The target is a stress protein from Lachnospiraceae.

Target sequence: MLKHIVMWNIKKEVKDVEKVKREAKEAIEGLYGKVPAIQKITFVTETLPSSNMDVAVIAEVKDEEALKAYATHPLHVEAGEKFIRPFMENRSCIDFFY

Starting binder sequence: MREERIERIKERLRRSAPELTPLFVEYAARKILGYLEEGDADGAVRWIRNVAADNPQYLPGFAGRFAAEGSLDALLRAAQ

The predicted pose of the binder on its target:
């Protein structure tokens, strides 16, 4: 099983941070059942004060081929285009077998 | 026909970026044609660059090979 974790900060100019978090969570988690490669997906919006990142996606896929299928899936691309790119910055990613 | 134009763009995408998945090729061809149908060739180029930037592991070659001016001209010809 491969874990794909991506973290971001929300851009400082974003005015309604709670709306951005809610809509990103709904869009990203909503890919489950629509993007076949996704075994499990969680979009984290509630963090502890020790965190220096604002949001994260935690996705589980079978292998690297499944990760490519997930990352390039039209629904994933569209969700990123609408709900991530305009509002998020400082993208950091870690992929590992678990 | 619109479907013929889509197939020509798909052929160009496959030739220029053979690493793309069939599902993404279909989606990208339709997205690009949509911009071209509105007379917005610059919009098509911006979309290509943006989607590659969002997927740096799997799509970086896509932007370089396909958004180049000569590749855009080839897209316009294929869409006719």
């Amino acid at each position: 099983m491969l874990k794909h974790i991506v973290m971001w900060n929300i851009k400082k100019e974003v005015k309604d941070v709670e709306k951005v978090k809610r809509e990103a969570k709904e869009a990203i988690e909503g890919l489950y059942g629509k993007v076949p490669a996704i075994q499990k997906i969680t979009f984290v919006t509630e963090t502890l004060p020790s965190s220096n990142m604002d949001v994260a996606v935690i996705a589980e896929v079978k292998d690297e081929e499944a990760l490519k299928a997930y990352a390039t899936h039209p629904l994933h691309v569209e969700a990123g285009e609408k709900f991530i790119r305009p509002f998020m910055e400082n993208r950091s990613c870690i992929d590992f077998f678990y | 026909m619109r479907e013929e134009r889509i197939e020509r763009i798909k052929e160009r995408l496959r030739r220029s970026a053979p690493e793309l998945t069939p599902l993404f090729v279909e989606y990208a061809a339709r997205k690009i044609l949509g911009y071209l149908e509105e007379g917005d060739a610059d919009g098509a180029v911006r979309w290509i660059r943006n989607v590659a930037a969002d997927n740096p592991q799997y799509l970086p070659g896509f932007a370089g090979r396909f958004a180049a001016e000569g590749s855009l001209d080839a897209l316009l010809r294929a869409a006719q």

Every structure and binding outcome here was computed, and none was measured in an experiment.

## Step 1: E19R/P56N/Y58L

Seemingly, the E19R/P56N/Y58L variant had far lower predicted affinity than its parent, the starting design. In the binder's loops, Glu19 had made a backbone hydrogen bond with target Lys68, Pro56 had rested against target Arg91, and Tyr58 had covered target Leu67, Lys68 and Ala71. The variant could not be placed reliably on the target. A positive charge near Lys68, a looser loop or the missing aromatic ring could each have contributed.

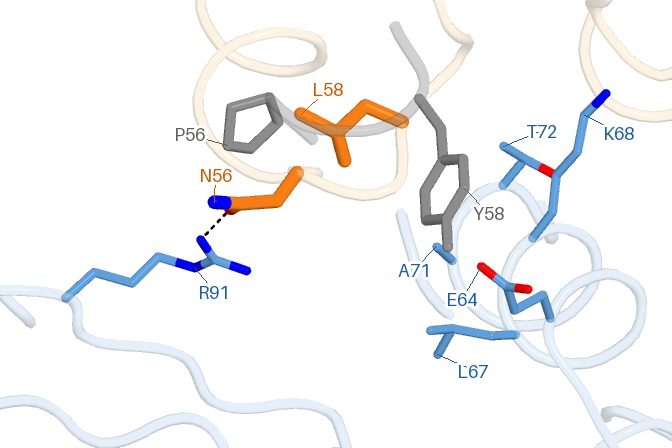
Y58L and P56N near target Leu67, Lys68, Ala71 and Arg91, with old side chains in gray, new ones in orange and target residues in blue. Throughout, dashed lines are the polar contacts of just the one model drawn; a bond that most other predictions lack is treated as absent in the text.

## Step 2: W47F

If W47F were made, binding would probably be severely compromised. Trp47, in the binder's third helix, had hydrogen-bonded to target Glu81, and with phenylalanine no dependable binding arrangement emerged. Phenylalanine is aromatic but smaller and lacks the indole NH, suggesting that the donor, the bulk or both mattered.

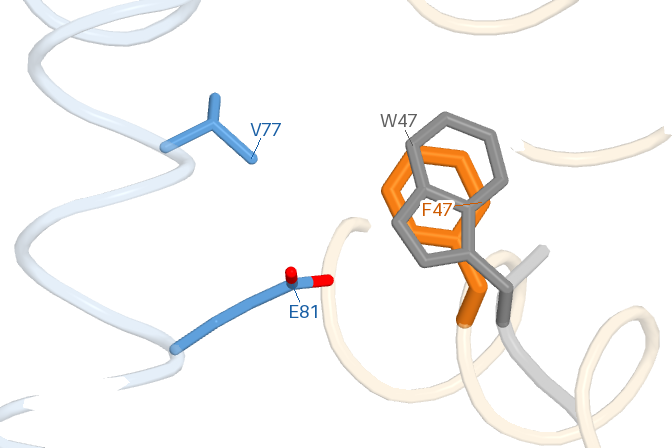
W47F beside target Val77 and Glu81.

## Step 3: Y27H

For the Y27H variant, predicted affinity improved. Tyr27, in the binder's second helix, had lain against target Pro74 and Val77. Histidine kept the Pro74 contact and exchanged Val77 for target Glu78, with which it formed a hydrogen bond. Binder Phe24 took up contact with Val77, and binder Lys31 gained a salt bridge to Glu78. The smaller polar ring apparently suited this acidic spot while letting its neighbours engage. This variant became the parent.

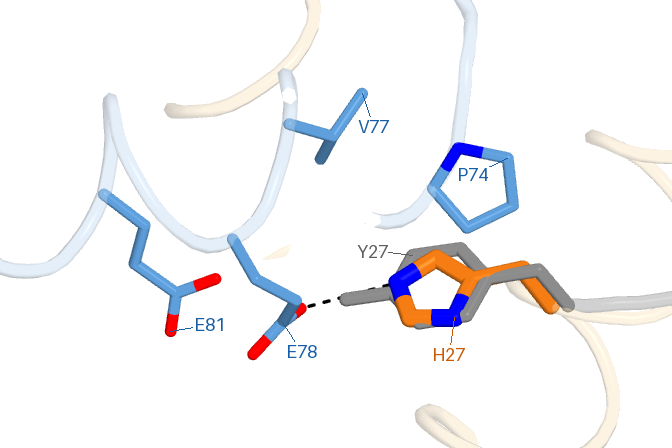
Y27H beside target Pro74, Val77, Glu78 and Glu81.

## Step 4: T21Q/P56Y/Y58Q

The T21Q/P56Y/Y58Q variant appeared, by prediction, to bind far more weakly than the parent. Binder loop residue Thr21 had only grazed target Lys68 and Thr72, whereas glutamine hydrogen-bonded to target Glu65. Binder Tyr56 brushed target Arg91 as proline had, and Gln58 kept the tyrosine's partners.

Elsewhere, binder Asp54 gained a backbone hydrogen bond with Arg91 but stopped packing against target Arg85. Binder Glu19 lost its bond with Lys68, and binder Val51 lost target Val77. These scattered losses suggested a shifted fit that the new bonds could not offset.

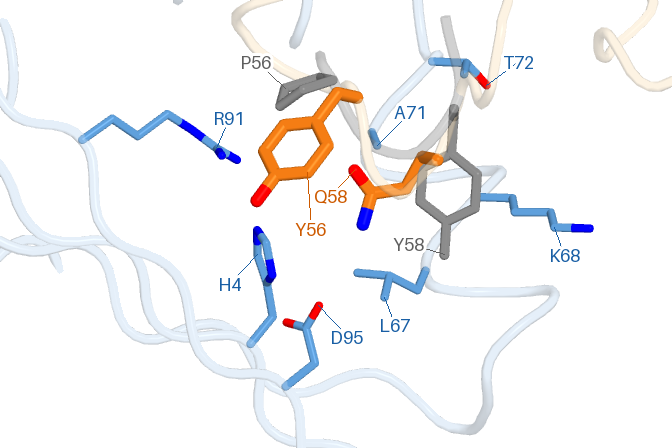
Y58Q and P56Y near target Leu67, Lys68, Ala71 and Arg91.

## Step 5: I6V/H27Y/N55T

Making I6V/H27Y/N55T would probably weaken binding greatly. Binder position 6, in the first helix, had no lasting target contact either way. Restoring Tyr27 brought back its Val77 contact but removed the bonds from binder positions 27 and 31 to target Glu78. In the binder loop, Thr55 still touched target Ala71 but lacked asparagine's hydrogen bond to that residue's backbone. Losing the Glu78 bonds agreed with step 3, though the other changes may have added to the drop.

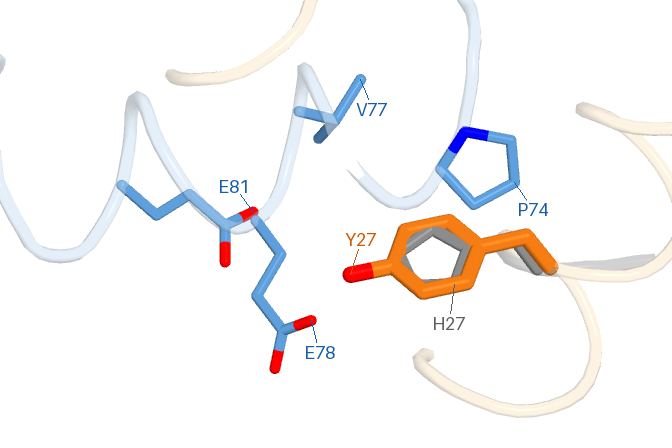
H27Y beside target Pro74, Val77, Glu78 and Glu81.

## Step 6: L13I/S16E

With L13I/S16E, computed affinity held about steady. Both positions lay in the binder's first helix and made no persistent target contact before or after. Binder Asp54 stopped packing against target Arg85, at no evident cost. The parent was retained.

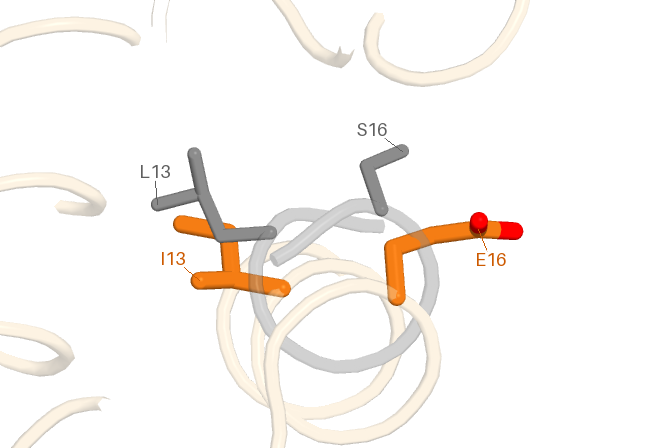
L13I and S16E, with no target residue close enough to be drawn.

## Step 7: L23A/N55F

The predicted affinity of L23A/N55F was far below the parent's. Leu23, in the binder's second helix, had sat against target His73 and Pro74, while binder Asn55 had bonded to the backbone of target Ala71. No reliable complex was obtained. Alanine removed most of a hydrophobic side chain, and phenylalanine put a bulky ring in place of a small amide. Either could have spoiled the fit.

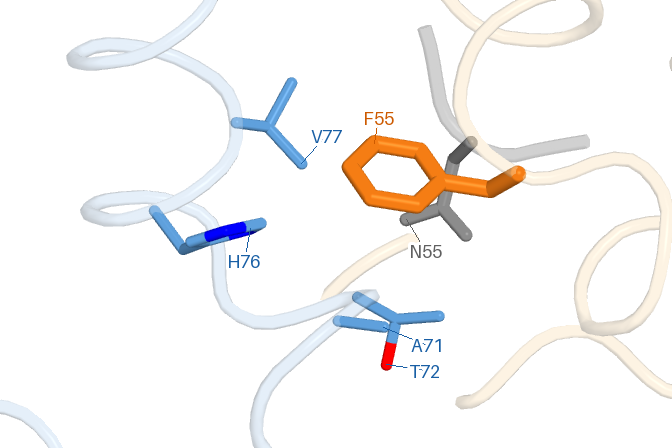
N55F near target Ala71, Thr72, His76 and Val77.

## Step 8: V45A/Y58F/G70R

If V45A/Y58F/G70R were made, binding would probably be compromised. Binder positions 45, in the third helix, and 70, in a loop, stayed clear of the target, and Phe58 kept the tyrosine's contacts. Binder Asn50 gained a backbone hydrogen bond with target Arg85, but Asp54 no longer packed there, and binder Phe24 and Val51 both lost target Val77. Poorer coverage of that valine was a plausible cause, although no single change could be blamed.

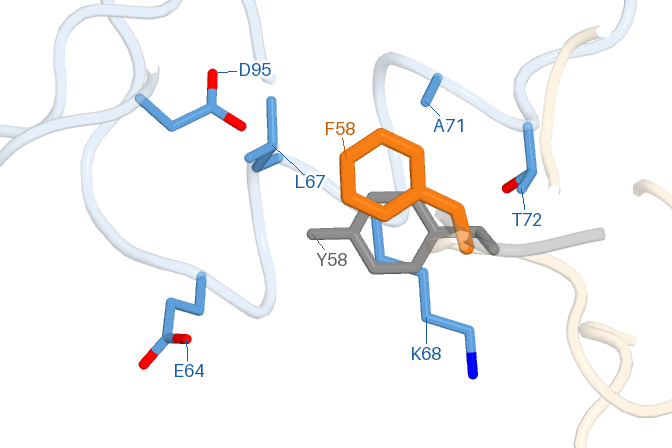
Y58F near target Leu67, Lys68 and Ala71.

## Step 9: E19D/L23S

For E19D/L23S, modelled affinity declined sharply. The binder's Glu19 had bonded with target Lys68 and its Leu23 had met target His73 and Pro74, but the variant's placement was uncertain. Aspartate preserved the charge, whereas serine gave up a hydrophobic side chain. Together with step 7, this hinted that position 23 needed nonpolar bulk, though it was never changed alone.

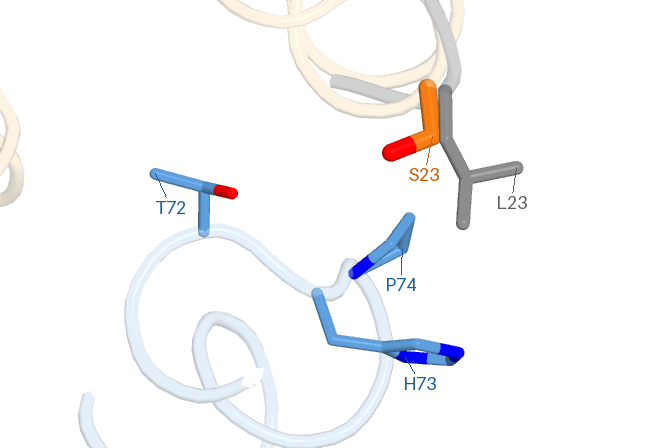
L23S beside target Thr72, His73 and Pro74.

## Step 10: N50D/Q57E/Y58H

The N50D/Q57E/Y58H variant seemingly had higher predicted affinity than the parent. In the binder's third helix, Asp50 kept asparagine's contact with target Arg85 and added a salt bridge. In the following loop, Gln57 had only skimmed target Asp95, while Glu57 formed a salt bridge with target Arg91. His58 retained the tyrosine's three partners, though binder Asn55 let go of target Ala71. Pairing two acids with two arginines was the likeliest benefit, but the changes were not separated. All three were carried forward.

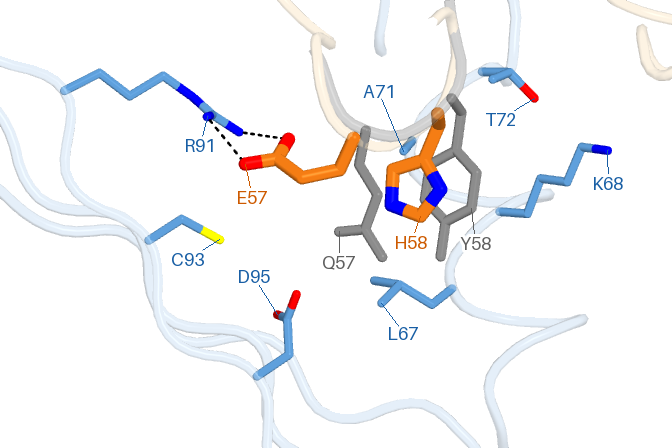
Y58H and Q57E near target Leu67, Lys68, Ala71 and Arg91.

## Step 11: W47H

Introducing W47H would probably impair binding severely. The variant gave no trustworthy complex, so the bond from binder position 47 to target Glu81 could not be confirmed. Histidine can donate a hydrogen bond, but it is smaller than tryptophan and holds its NH elsewhere. Alongside W47F, this suggested that the position needed the indole's size and reach, beyond simply a ring or a donor.

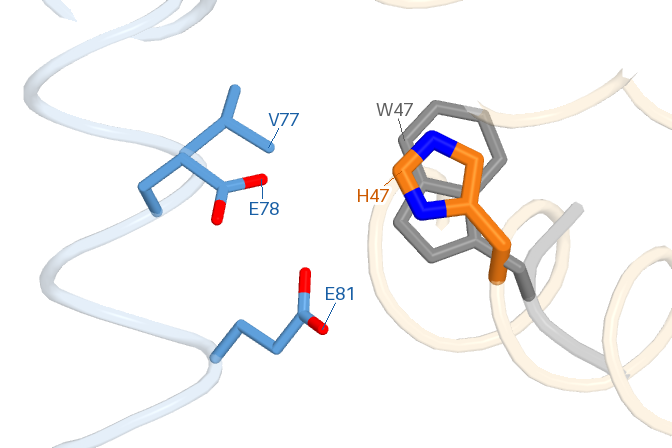
W47H near target Val77, Glu78 and Glu81, with the variant laid onto the earlier design's pose.

## Step 12: S16E/P60S

For S16E/P60S, predicted affinity rose. Neither binder position, in the first and fourth helices respectively, held a target contact before or after. Binder Asp54 gained a backbone hydrogen bond with target Arg91, and Asn55 recovered its bond to the backbone of target Ala71, while His58 lost contact with Ala71. Removing the proline may have let the preceding loop settle. That remained an inference, since P60S was not tried alone, although S16E had brought no gain alongside L13I. This variant became the parent.

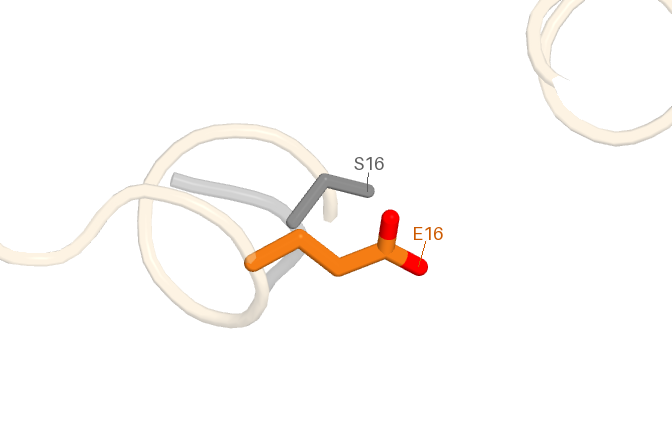
S16E, with no target residue near enough to show.

## Step 13: E38K/D42E/L72V

The E38K/D42E/L72V variant appeared to match the parent in predicted affinity. These positions, in the binder's second, third and fifth helices, had no sustained target contact in either design, which probably explained why even a charge reversal mattered little. The changes were not kept.

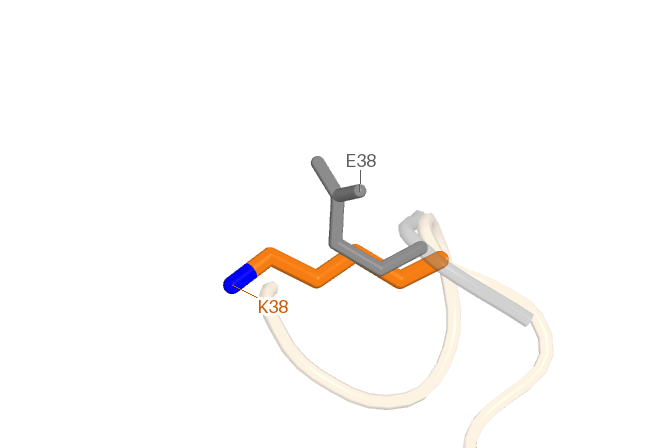
E38K, with no target residue within drawing range.

## Step 14: E38K/D42E/D73R

If E38K/D42E/D73R were made, binding would probably be about the same. Binder Arg73, in the fifth helix, engaged the target no more than aspartate had, and positions 38 and 42 again stayed clear. Two charge reversals outside the interface seemed tolerable, and the parent remained.

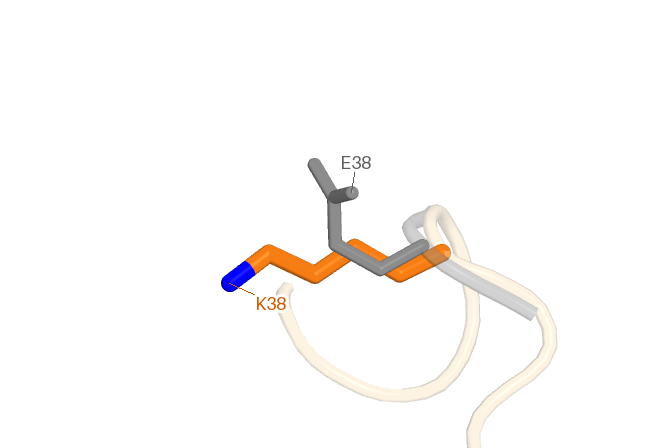
E38K, with no target residue close enough to appear.

## Step 15: D42E/G70R

With D42E/G70R, modelled affinity stayed roughly level. Neither binder position made a lasting target contact. Binder Glu57 newly touched target Cys93, without evident benefit, and the parent was kept. The tolerance of G70R here suggested that it had not caused the decline in step 8 by itself.

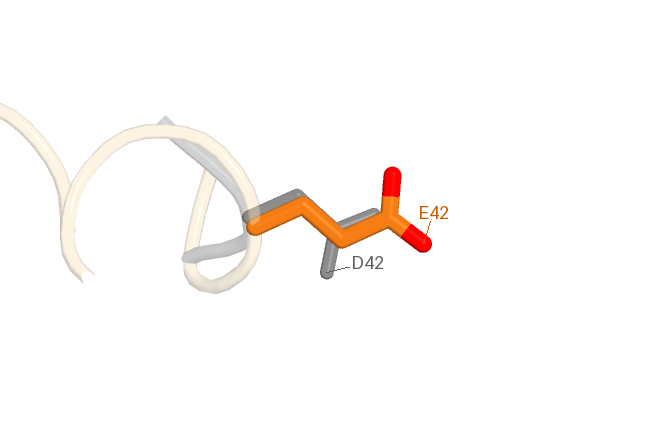
D42E, with no target residue near enough to draw.

## Step 16: D73R

Predicted affinity for D73R seemed about equal to the parent's. Neither side chain at this position in the binder's fifth helix found a target partner, consistent with step 14. The change was left out.

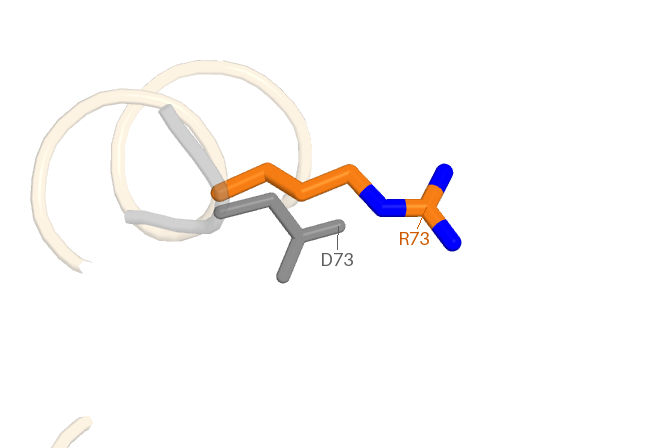
D73R, with no target residue in drawing range.

## Step 17: L72V

Making L72V would probably leave binding essentially untouched. It shortened a hydrophobic side chain in the binder's fifth helix that had no regular target contact, and valine added none. The parent stood.

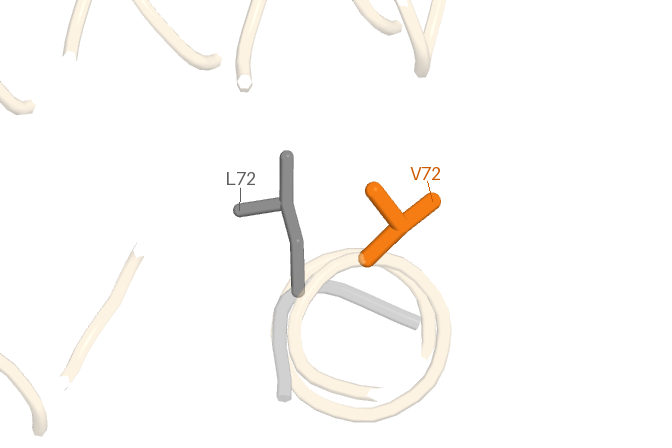
L72V, with no target residue close enough to show.

## Step 18: D42E

For D42E alone, computed affinity was about unchanged. The longer acid in the binder's third helix kept its charge and still found no target partner, so it was not adopted.

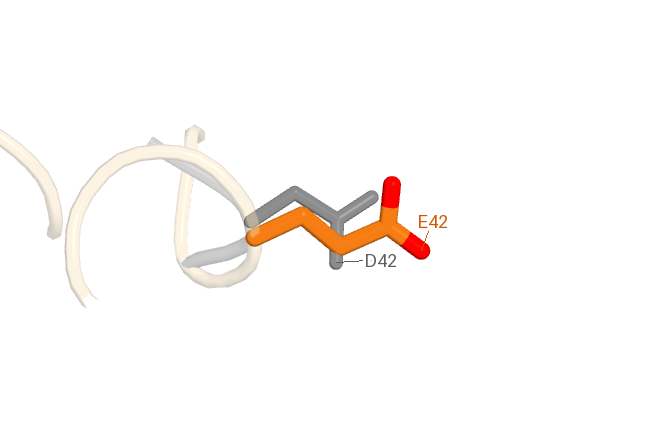
D42E, with no target residue close enough to include.

## What the predictions favored

The best design came from step 12 and carried S16E/Y27H/N50D/Q57E/Y58H/P60S. It was predicted to bind far better than the starting design, with a confidently modelled interface.

Final binder sequence: MREERIERIKERLRREAPELTPLFVEHAARKILGYLEEGDADGAVRWIRDVAADNPEHLSGFAGRFAAEGSLDALLRAAQ

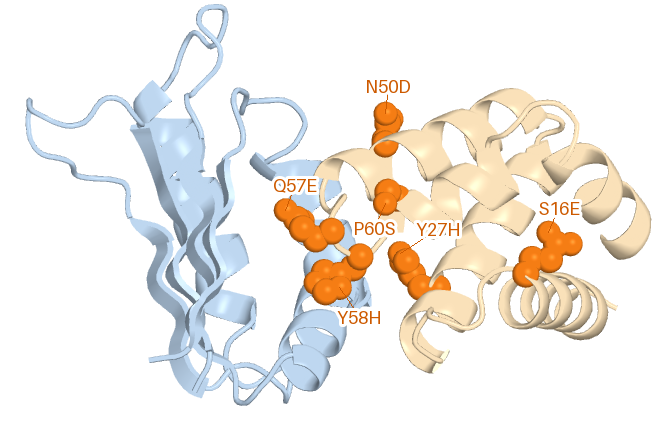
The whole final complex, with the target pale blue, the binder pale orange and side chains differing from the start as orange spheres.

The predictions favored nonpolar packing combined with matched charges. Binder Leu23, Phe24, Val51 and Leu59 supplied hydrophobic cover for target Thr72, Pro74 and Val77. The target's acids suited donors and positive charge: binder His27 bonded to Glu78, Trp47 to Glu81, and Lys31 to both. Its arginines suited acids, with binder Asp50 and Asp54 at Arg85 and Glu57 at Arg91.

In the binder's loops, Asn55 offered a small amide to the backbone of target Ala71, and Pro56 lay against target Arg91. His58 provided a ring against target Leu67 and Lys68, with binder Glu19 and Thr21 also meeting that lysine.

The clearest things to avoid were a smaller ring at binder position 47 and tyrosine in place of His27. Shrinking Leu23 or replacing Glu19, Asn55 or Pro56 was also disfavored, though only ever alongside other changes. Changes at binder positions 38, 42, 70, 72 and 73, outside the interface, offered no predicted gain.